# A minibinder on a winged helix-turn-helix regulator, edit by edit

The starting design is a 73-residue helical minibinder that lays its first two helices against its target, a winged helix-turn-helix transcriptional regulator. All structures here are computed, and each effect reflects a model's rating of the interface rather than a measurement.

Target sequence: MTSSTLARTFEALSDERRCRVVELLGTAPRSAGELAQQTGLSASAMSRHLRVLLELELITDSRHPDDARVRMFSLRPERLADCRSWLDQVQAHWQQNLAAFKQHVEKSTPSKGKPDRRTSQGGRAS

Starting binder sequence: SSMSEEIIRRLARPAAEVVIEARKAGLEGSPEARKFIRDIRDMAVDFVVEFAGEDPEDVARRFYRRMAEFVAQ

Structure prediction before any mutation:
């Protein structure tokens, strides 16, 4: 996936309603009517969201197996795999840097058992 | 739920771990800890601004809010 396509995909998935559509399609293929019903969106609003997702190749459509007049929408997992791979690379980058920071902190941790604490013997009663 | 919130959450978590680890060592607020957190914040802001066109200051506030939530858990 090119950088430009990745950016457009993340932009499309920043809309909560489009994210919900993707989540629903992650469990099963669904018709536009079913998606509109489950999201509470109008048919025209759902059509616009599906068009965005189709243009980015995040979803595809096919015919319902019992009624060829009904369009069924499905997730295209290969496009989302690119998004996941990018997020995994970012996470791995910071996990590696965090491990280095933890080593720095362990070396700088105040020495346990090295307090010279003569006053802790309770000489405070004055 | 949105991709912007996912990016913020994924980057705020390691920032919170820096705070927690620095506190354990008495190094909270050290230049090294502050720089680490700023670098993560800047990455989160750059991604969310580029991908979602959101206001950079709002993204930074949401980043710090999420970081604080993770520190408090």
């Amino acid at each position: 996936m090119t950088s430009s396509t990745l950016a457009r995909t993340f932009e499309a998935l920043s809309d909560e309603r489009r994210c919900r559509v993707v989540e629903l399609l992650g469990t099963a293929p669904r018709s536009a009517g079913e998606l509109a019903q489950q999201t509470g969106l109008s048919a025209s609003a759902m059509s616009r969201h599906l068009r965005v997702l189709l243009e980015l190749e995040l979803i595809t459509d096919s015919r319902h197996p019992d009624d060829a007049r009904v369009r069924m929408f499905s997730l295209r997992p290969e496009r989302l795999a690119d998004c996941r791979s990018w997020l995994d690379q970012v996470q791995a980058h910071w996990q590696q840097n965090l491990a280095a920071f933890k080593q720095h902190v362990e070396k700088s941790t105040p020495s346990k058992g090295k307090p010279d604490r003569r006053t802790s013997q309770g000489g405070r009663a004055s | 739920s949105s991709m912007s919130e996912e990016i913020i959450r994924r980057l705020a978590r390691p920032a919170a771990e820096v705070v927690i680890e620095a506190r354990k060592a008495g190094l909270e607020g050290s230049p090294e800890a502050r720089k680490f957190i700023r670098d993560i914040r800047d990455m989160a802001v750059d991604f969310v601004v580029e991908f979602a066109g959101e206001d950079p200051e709002d993204v930074a506030r949401r980043f710090y809010r999420r970081m604080a939530e993770f520190v408090a858990q």

Binder helix 1 runs from Met3, beside target Phe10 and Leu13, to Ala22, beside target Phe101. Helix 2 returns alongside it, passing target Trp94 and Trp86 and bringing binder Phe51 to target Ala7. Below, target residues are always labelled as such, and all others belong to the binder. Each variant is made from the running best and compared with it, and its edits are carried forward only where stated.

## The middle of the interface

The first variant combines Pro14→Val and Met43→His, replacing two residues that touch target Trp94. It scores above the start and becomes the running best. Val14 contacts target Trp94 and Gln95, while His43 adds a hydrogen bond to that tryptophan. Removing proline restores a backbone NH and may steady the helix, but either edit could account for the gain.

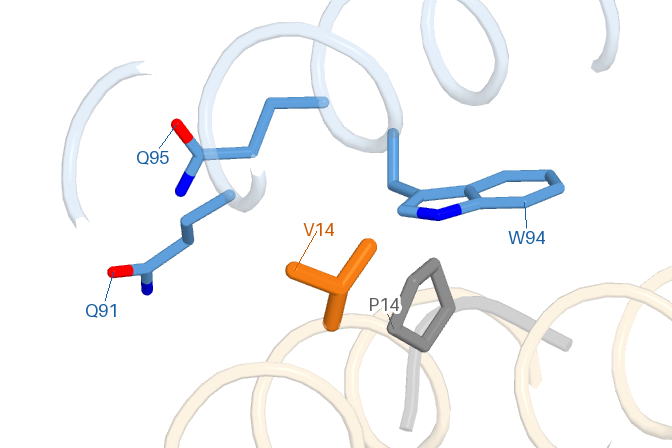
Pro14→Val beside target Gln91, Trp94 and Gln95, with the old side chain gray, the new one orange and target residues blue. Here and below, any dashes link polar atoms that lie close in one sampled model; a bond that most other predictions lack is treated as absent in the text.

Arg10→Tyr replaces a residue that forms a salt bridge with target Asp88, hydrogen-bonds to target Gln91 and touches target Leu87, though it lies near the like-charged target Arg84. Predicted affinity decreases sharply. The binder shifts, and the tyrosine engages only target Gln91. The salt bridge and the long aliphatic stem of arginine probably outweigh any nearby repulsion.

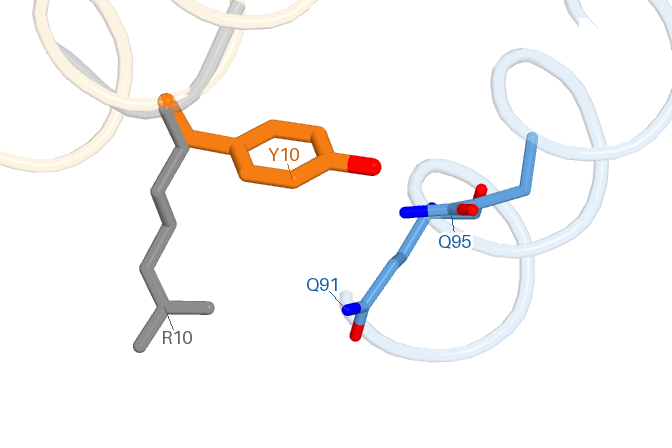
Arg10→Tyr with target Gln91 and Gln95, the old binder superimposed on the new pose.

Val14→Tyr puts a ring where valine meets target Trp94 and Gln95. This is predicted to be strongly deleterious. Tyrosine also reaches target Leu98, but Met3 and Arg10 lose target Leu87, and Ile7 loses target Val90. Bulk here may lever the start of the helix away, so a local gain can cost contacts several turns off.

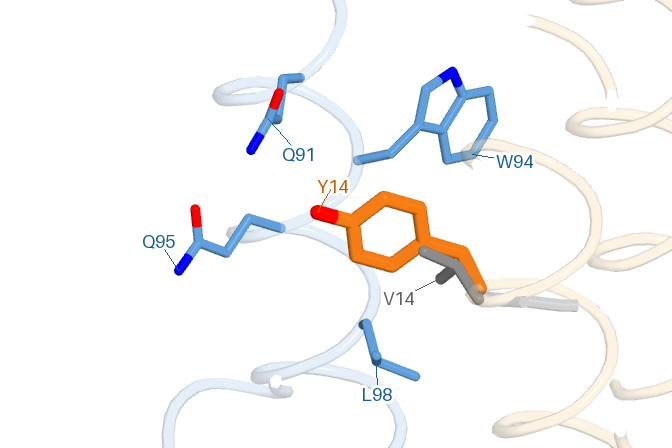
Val14→Tyr among target Gln91, Trp94, Gln95 and Leu98, the old binder superimposed on the new pose.

## Where the target's N-terminal region meets its long helix

Ser2→Thr changes a loop residue that only grazes target Cys19 and Glu23. The edit is predicted to be beneficial and joins the running best. Thr2 settles against target Ser14, Glu16 and Cys19, plausibly because its extra methyl adds contact while its hydroxyl still suits polar surroundings.

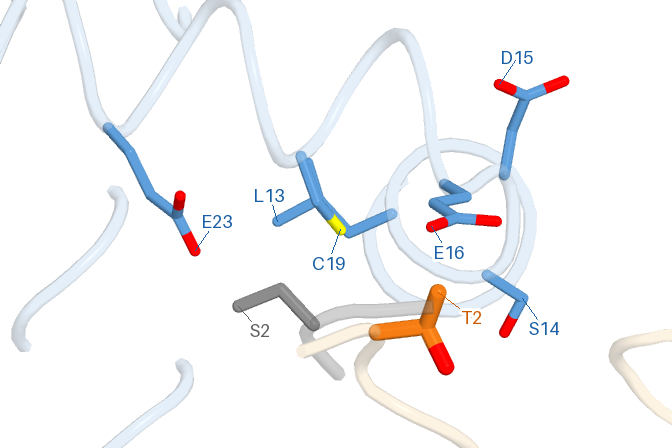
Ser2→Thr near target Ser14, Glu16, Cys19 and Glu23.

His43→Leu and Phe51→Ile alter the hydrogen-bond partner of target Trp94 and a ring touching target Ala7. The pair scores far below the running best. Leu43 still touches target Trp94 but cannot hydrogen-bond to it, Ile51 moves to target Phe10, Glu11 and Ser14, and helix 1 loses contacts with target Val90. Disturbed packing may be responsible, though this variant cannot divide the cost between its edits.

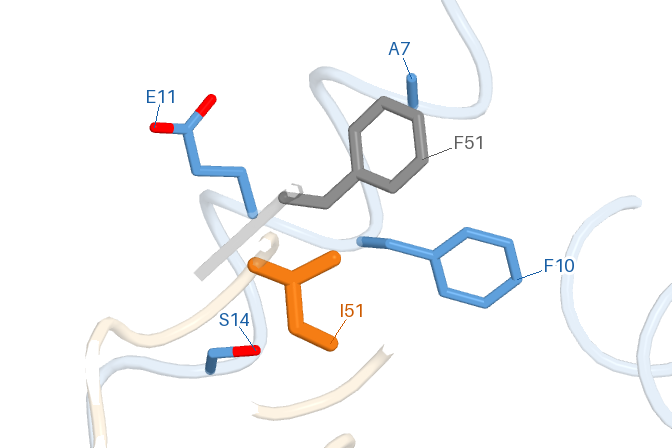
Phe51→Ile beside target Ala7, Phe10, Glu11 and Ser14.

Ile7→Val shortens a side chain resting on target Leu87 and Val90, and Leu11→Met lengthens one on target Val90 and Trp94. By the model, this variant is less likely to bind. Met11 keeps the same partners, whereas Val7 trades its old ones for target Phe10. Valine may be too short for this space, although methionine's flexibility could also cost something.

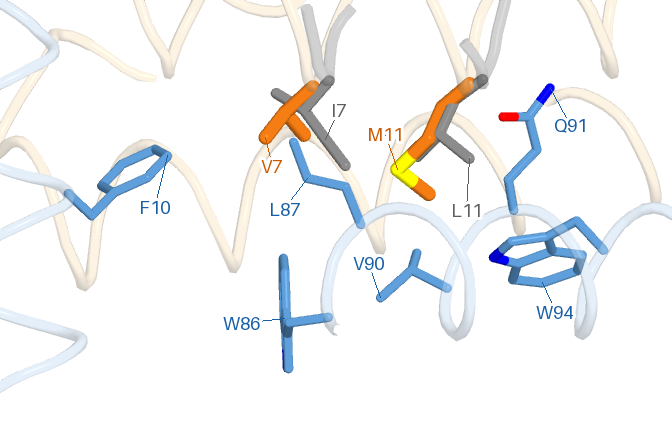
Ile7→Val and Leu11→Met with target Phe10, Leu87, Val90 and Trp94.

Ile7→Leu keeps the volume of the residue on target Leu87 and Val90 but moves its branch point outward. Predicted affinity increases, and Leu7 is carried forward. It bridges target Phe10, Trp86 and Leu87, while Met3 gains target Trp86 and Ser4 gains target Phe10 and a backbone hydrogen bond to target Ser14. Leucine's shape appears to seat this whole end of the helix more snugly.

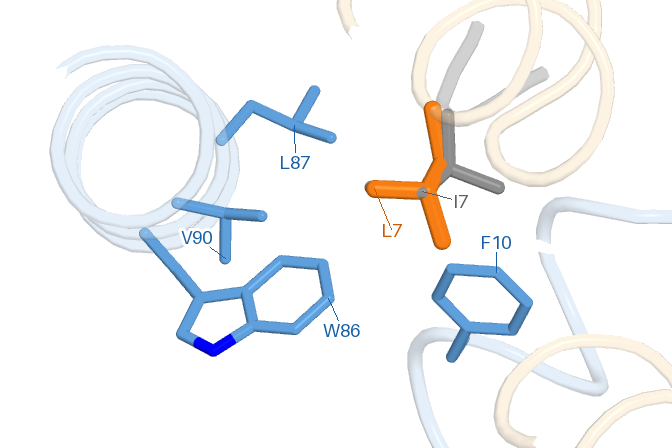
Ile7→Leu among target Phe10, Trp86, Leu87 and Val90.

## Along the two binder helices

Glu21→Leu and Phe51→Val act at opposite ends of the interface, beside target Lys102 and target Ala7 respectively. Together they are predicted to be neutral. Leu21 adds target Phe101 and Val51 adds target Phe10 and Glu11, but Met3 loses target Trp86 and Ala52 loses target Phe10. The gains and losses may cancel.

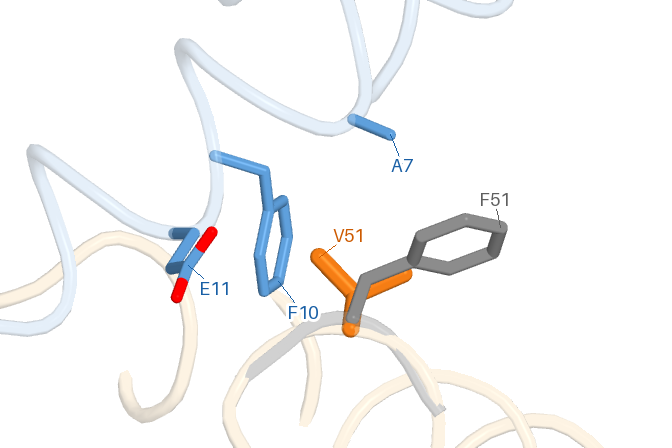
Phe51→Val beside target Ala7, Phe10 and Glu11.

His43→Leu, now alone, replaces the ring that touches and hydrogen-bonds to target Trp94. It scores below the running best. Leucine keeps the contact without the bond, and Met3 and Ser4 lose target Trp86 and Phe10. Hydrophobicity alone seems insufficient here, and either histidine's flat ring or its polarity could be what is missing.

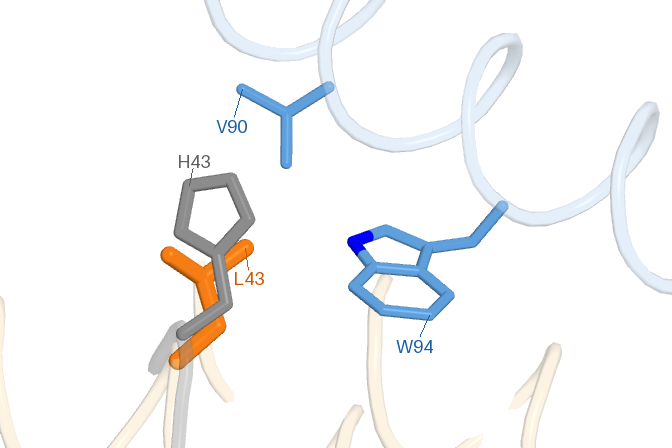
His43→Leu with target Val90 and Trp94.

Ile40→Met changes another neighbor of target Trp94, and Ala60→Glu changes a helix 3 position with no consistent target contact. The combination is predicted to be tolerated, without a gain. Met40 still meets the tryptophan and Glu60 stays off the interface, suggesting that a different nonpolar chain can serve at position 40.

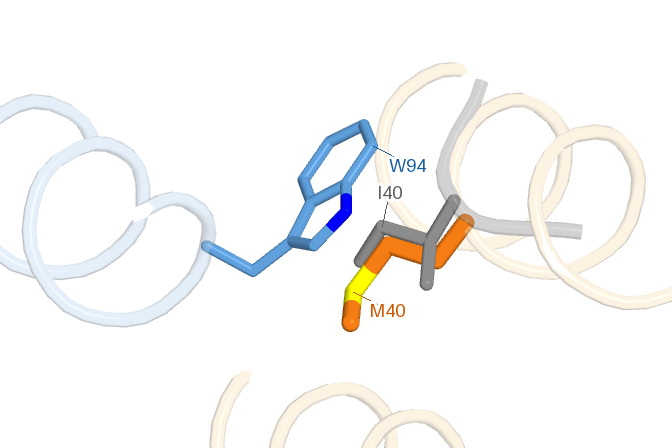
Ile40→Met next to target Trp94.

Phe36→Leu removes a ring that spans target Trp94, Asn97, Leu98 and Phe101. Predicted affinity stays about the same. Leucine gives up only target Leu98, and Ala33 comes into contact with target Phe101, perhaps compensating.

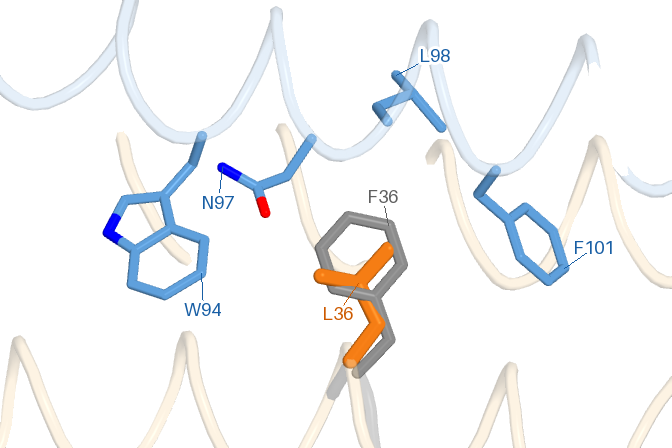
Phe36→Leu among target Trp94, Asn97, Leu98 and Phe101.

Ser1→Asp edits a residue with a backbone hydrogen bond to target Glu23, and Val14→Arg edits one lying against target Trp94, Gln95 and Leu98. The model makes this variant much less likely to bind. Asp1 loses the bond, and Arg14 exchanges target Leu98 for target Gln91, against which Arg10 no longer rests. Crowding at position 14 would agree with the tyrosine result, but an acid near target Glu23 may also contribute.

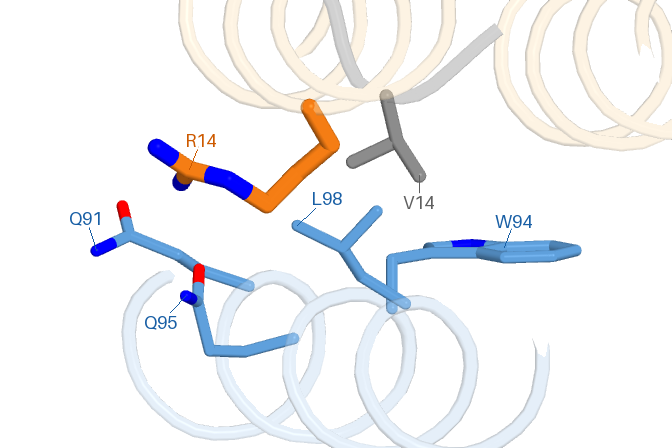
Val14→Arg with target Gln91, Trp94, Gln95 and Leu98.

Phe51→Arg and Ala52→Tyr change adjacent residues that touch target Ala7 and Phe10 respectively. They are predicted to be severely damaging as a pair. Arg51 stays on target Ala7, and Tyr52 spreads over target Ala7, Phe10 and Glu11, hydrogen-bonding to the glutamate's backbone. Meanwhile Thr2, Met3 and Ser4 all lose contacts, suggesting that the new side chains unsettle the binder's N-terminus.

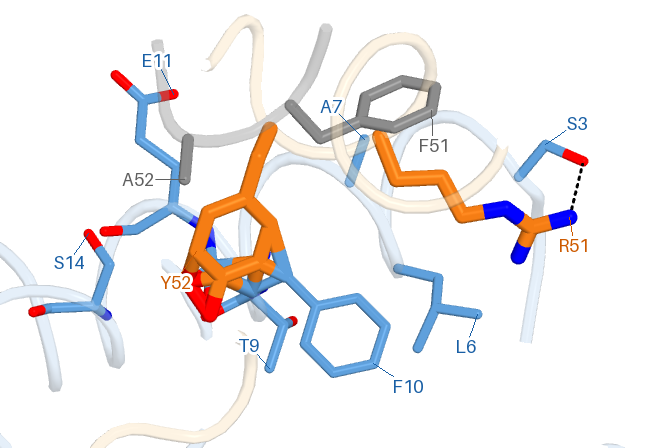
Phe51→Arg and Ala52→Tyr near target Leu6, Ala7, Phe10, Glu11 and Ser14.

## Position 36 and the binder's N-terminus

Ser1→Met, at the backbone hydrogen bond to target Glu23, is paired with Phe36→Leu, on the target surface from Trp94 to Phe101. The variant scores about level with the running best. Met1 loses the bond, Leu36 again loses target Leu98, and Val18 picks up that contact. The terminal hydrogen bond therefore looks dispensable.

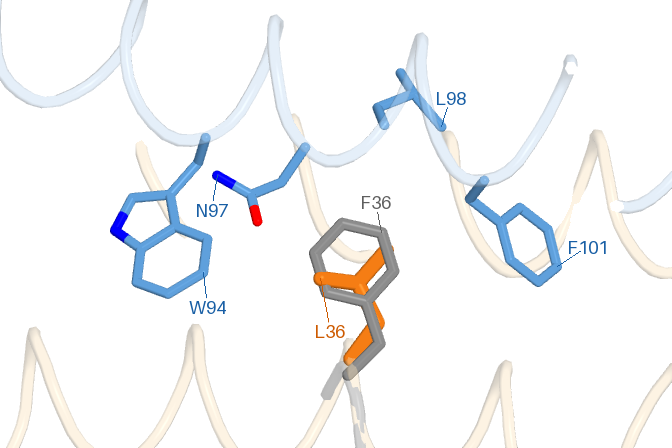
Phe36→Leu facing target Trp94, Asn97, Leu98 and Phe101.

Phe36→Val cuts further into the side chain covering target Trp94, Asn97, Leu98 and Phe101. The edit is predicted to be neutral. Val36 merely brushes target Phe101, which Ala33 again contacts. The contacts do not explain why so much can be lost at so little cost, and a residue with many neighbors need not be an essential one.

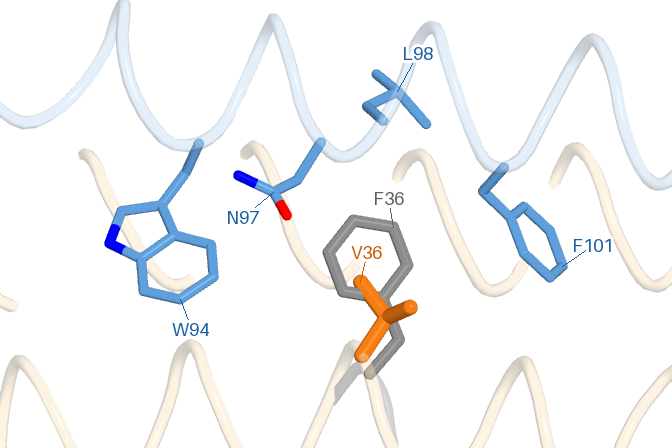
Phe36→Val with target Trp94, Asn97, Leu98 and Phe101.

Met3→Tyr replaces a chain nestled among target Phe10, Leu13, Cys83, Trp86 and Leu87, while Phe36→Tyr adds a hydroxyl to the ring between target Trp94 and Phe101. Predicted affinity decreases. Tyr36 gains hydrogen bonds to the target backbone, but Tyr3 loses target Trp86, and Ser4, Val48 and Ala52 all leave target Phe10. A rigid ring may fit the pocket less well than methionine, though neither edit is tested alone.

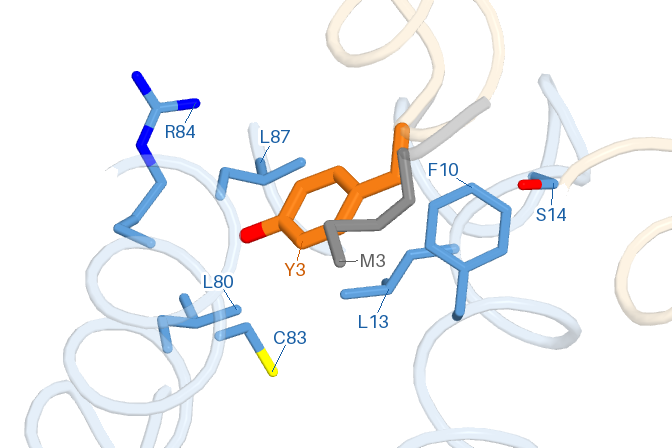
Met3→Tyr among target Phe10, Leu13, Cys83 and Leu87.

Ser4→Tyr enlarges a residue that touches target Phe10 and hydrogen-bonds to target Ser14, and Phe36→Trp enlarges the ring on target Trp94, Asn97, Leu98 and Phe101. The result scores far below the running best. Tyr4 loses the hydrogen bonds, and Trp36 moves off target Trp94 and Leu98 toward target Ala100. Leu7 and Val48 also lose target Phe10, so excess bulk at either site is a plausible cause.

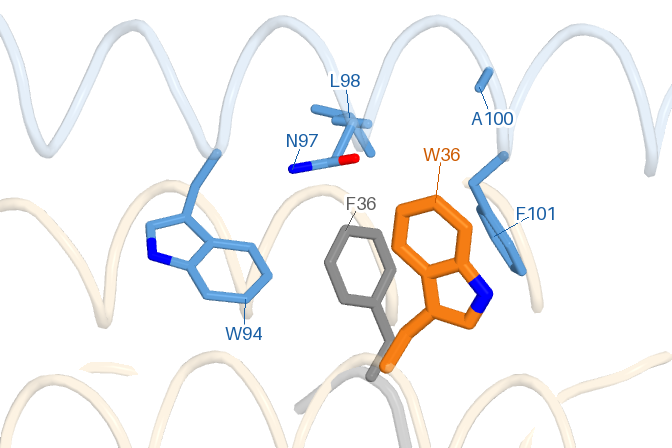
Phe36→Trp beside target Trp94, Asn97, Leu98, Ala100 and Phe101.

Thr2→Ile removes the hydroxyl from the residue on target Ser14, Glu16 and Cys19, and Ala52→Phe adds a ring where alanine meets target Phe10. Predicted affinity decreases steeply. Ile2 only skims the target, Phe52 reaches target Ser14, and Met3 and Ser4 lose backbone hydrogen bonds to target Leu13 and Ser14. As with Tyr52, the ring may compete with the binder's N-terminus for space, but Ile2 could share the blame.

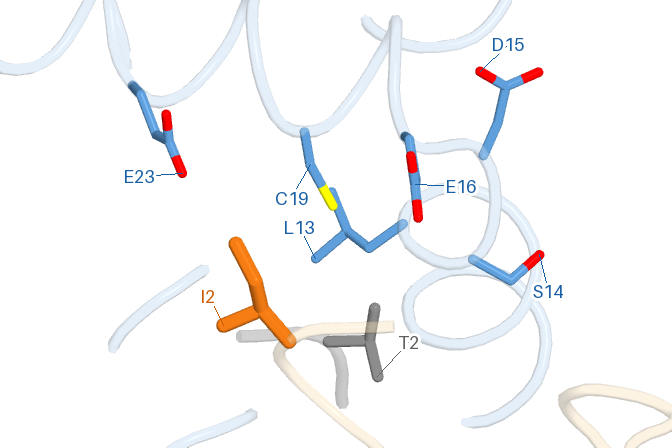
Thr2→Ile near target Leu13, Ser14, Glu16, Cys19 and Glu23.

## Helix 2 and the target's tryptophans

His43→Tyr changes the hydrogen-bond partner of target Trp94, and Phe47→Thr shrinks a residue on target Phe10 and Trp86. The pair is predicted to be advantageous and becomes the running best. Tyr43 lies against target Val90 and Trp94 without the hydrogen bond, Thr47 keeps target Trp86, and Phe51 gains target Leu6 and Phe10. Taken with the leucine result, this suggests that a ring matters more than the bond at position 43, although the smaller residue at 47 may supply the gain.

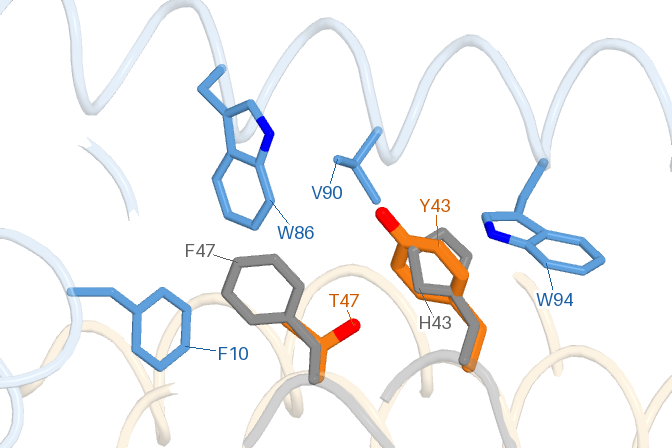
His43→Tyr and Phe47→Thr with target Phe10, Trp86, Val90 and Trp94.

## The interface as a whole

The best design overall carries Ser2→Thr, Ile7→Leu, Pro14→Val, Met43→Tyr and Phe47→Thr. It scores far above the start, and its interface is predicted with confidence.

Final binder sequence: STMSEELIRRLARVAAEVVIEARKAGLEGSPEARKFIRDIRDYAVDTVVEFAGEDPEDVARRFYRRMAEFVAQ

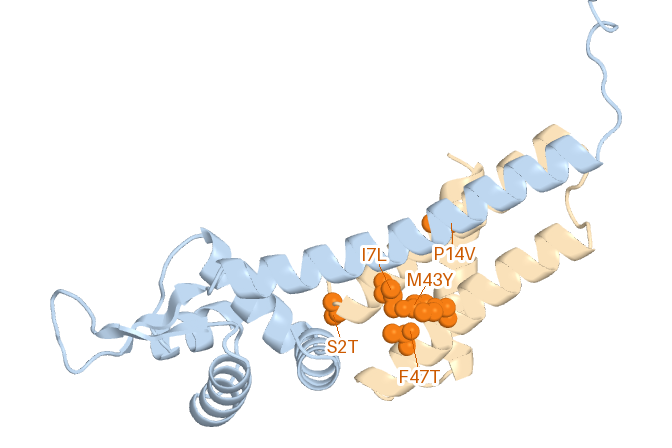
The final complex, with the target pale blue, the binder pale orange and side chains that differ from the start shown as orange spheres.

The predictions favor a closely seated binder N-terminus, with small polar Thr2 and Ser4 beside target Ser14, and aliphatic Met3 and Leu7 among target Phe10, Trp86 and Leu87. Further along, they favor Arg10 paired with target Asp88, and a largely nonpolar surround for target Trp94 that includes Leu11, a compact Val14 and an aromatic ring at 43, best seen as tyrosine together with Thr47. Position 36 accepts smaller nonpolar side chains, and positions 1, 21 and 40 show some latitude.

The predictions disfavor tyrosine at 10 or 14 and leucine at 43. Paired edits also argue, less conclusively, against arginine at 14, tyrosine or tryptophan at 36, and large rings at 3, 4 or 52. On this target, the model tends to reward side chains that fit the available space while leaving the start of helix 1 in place.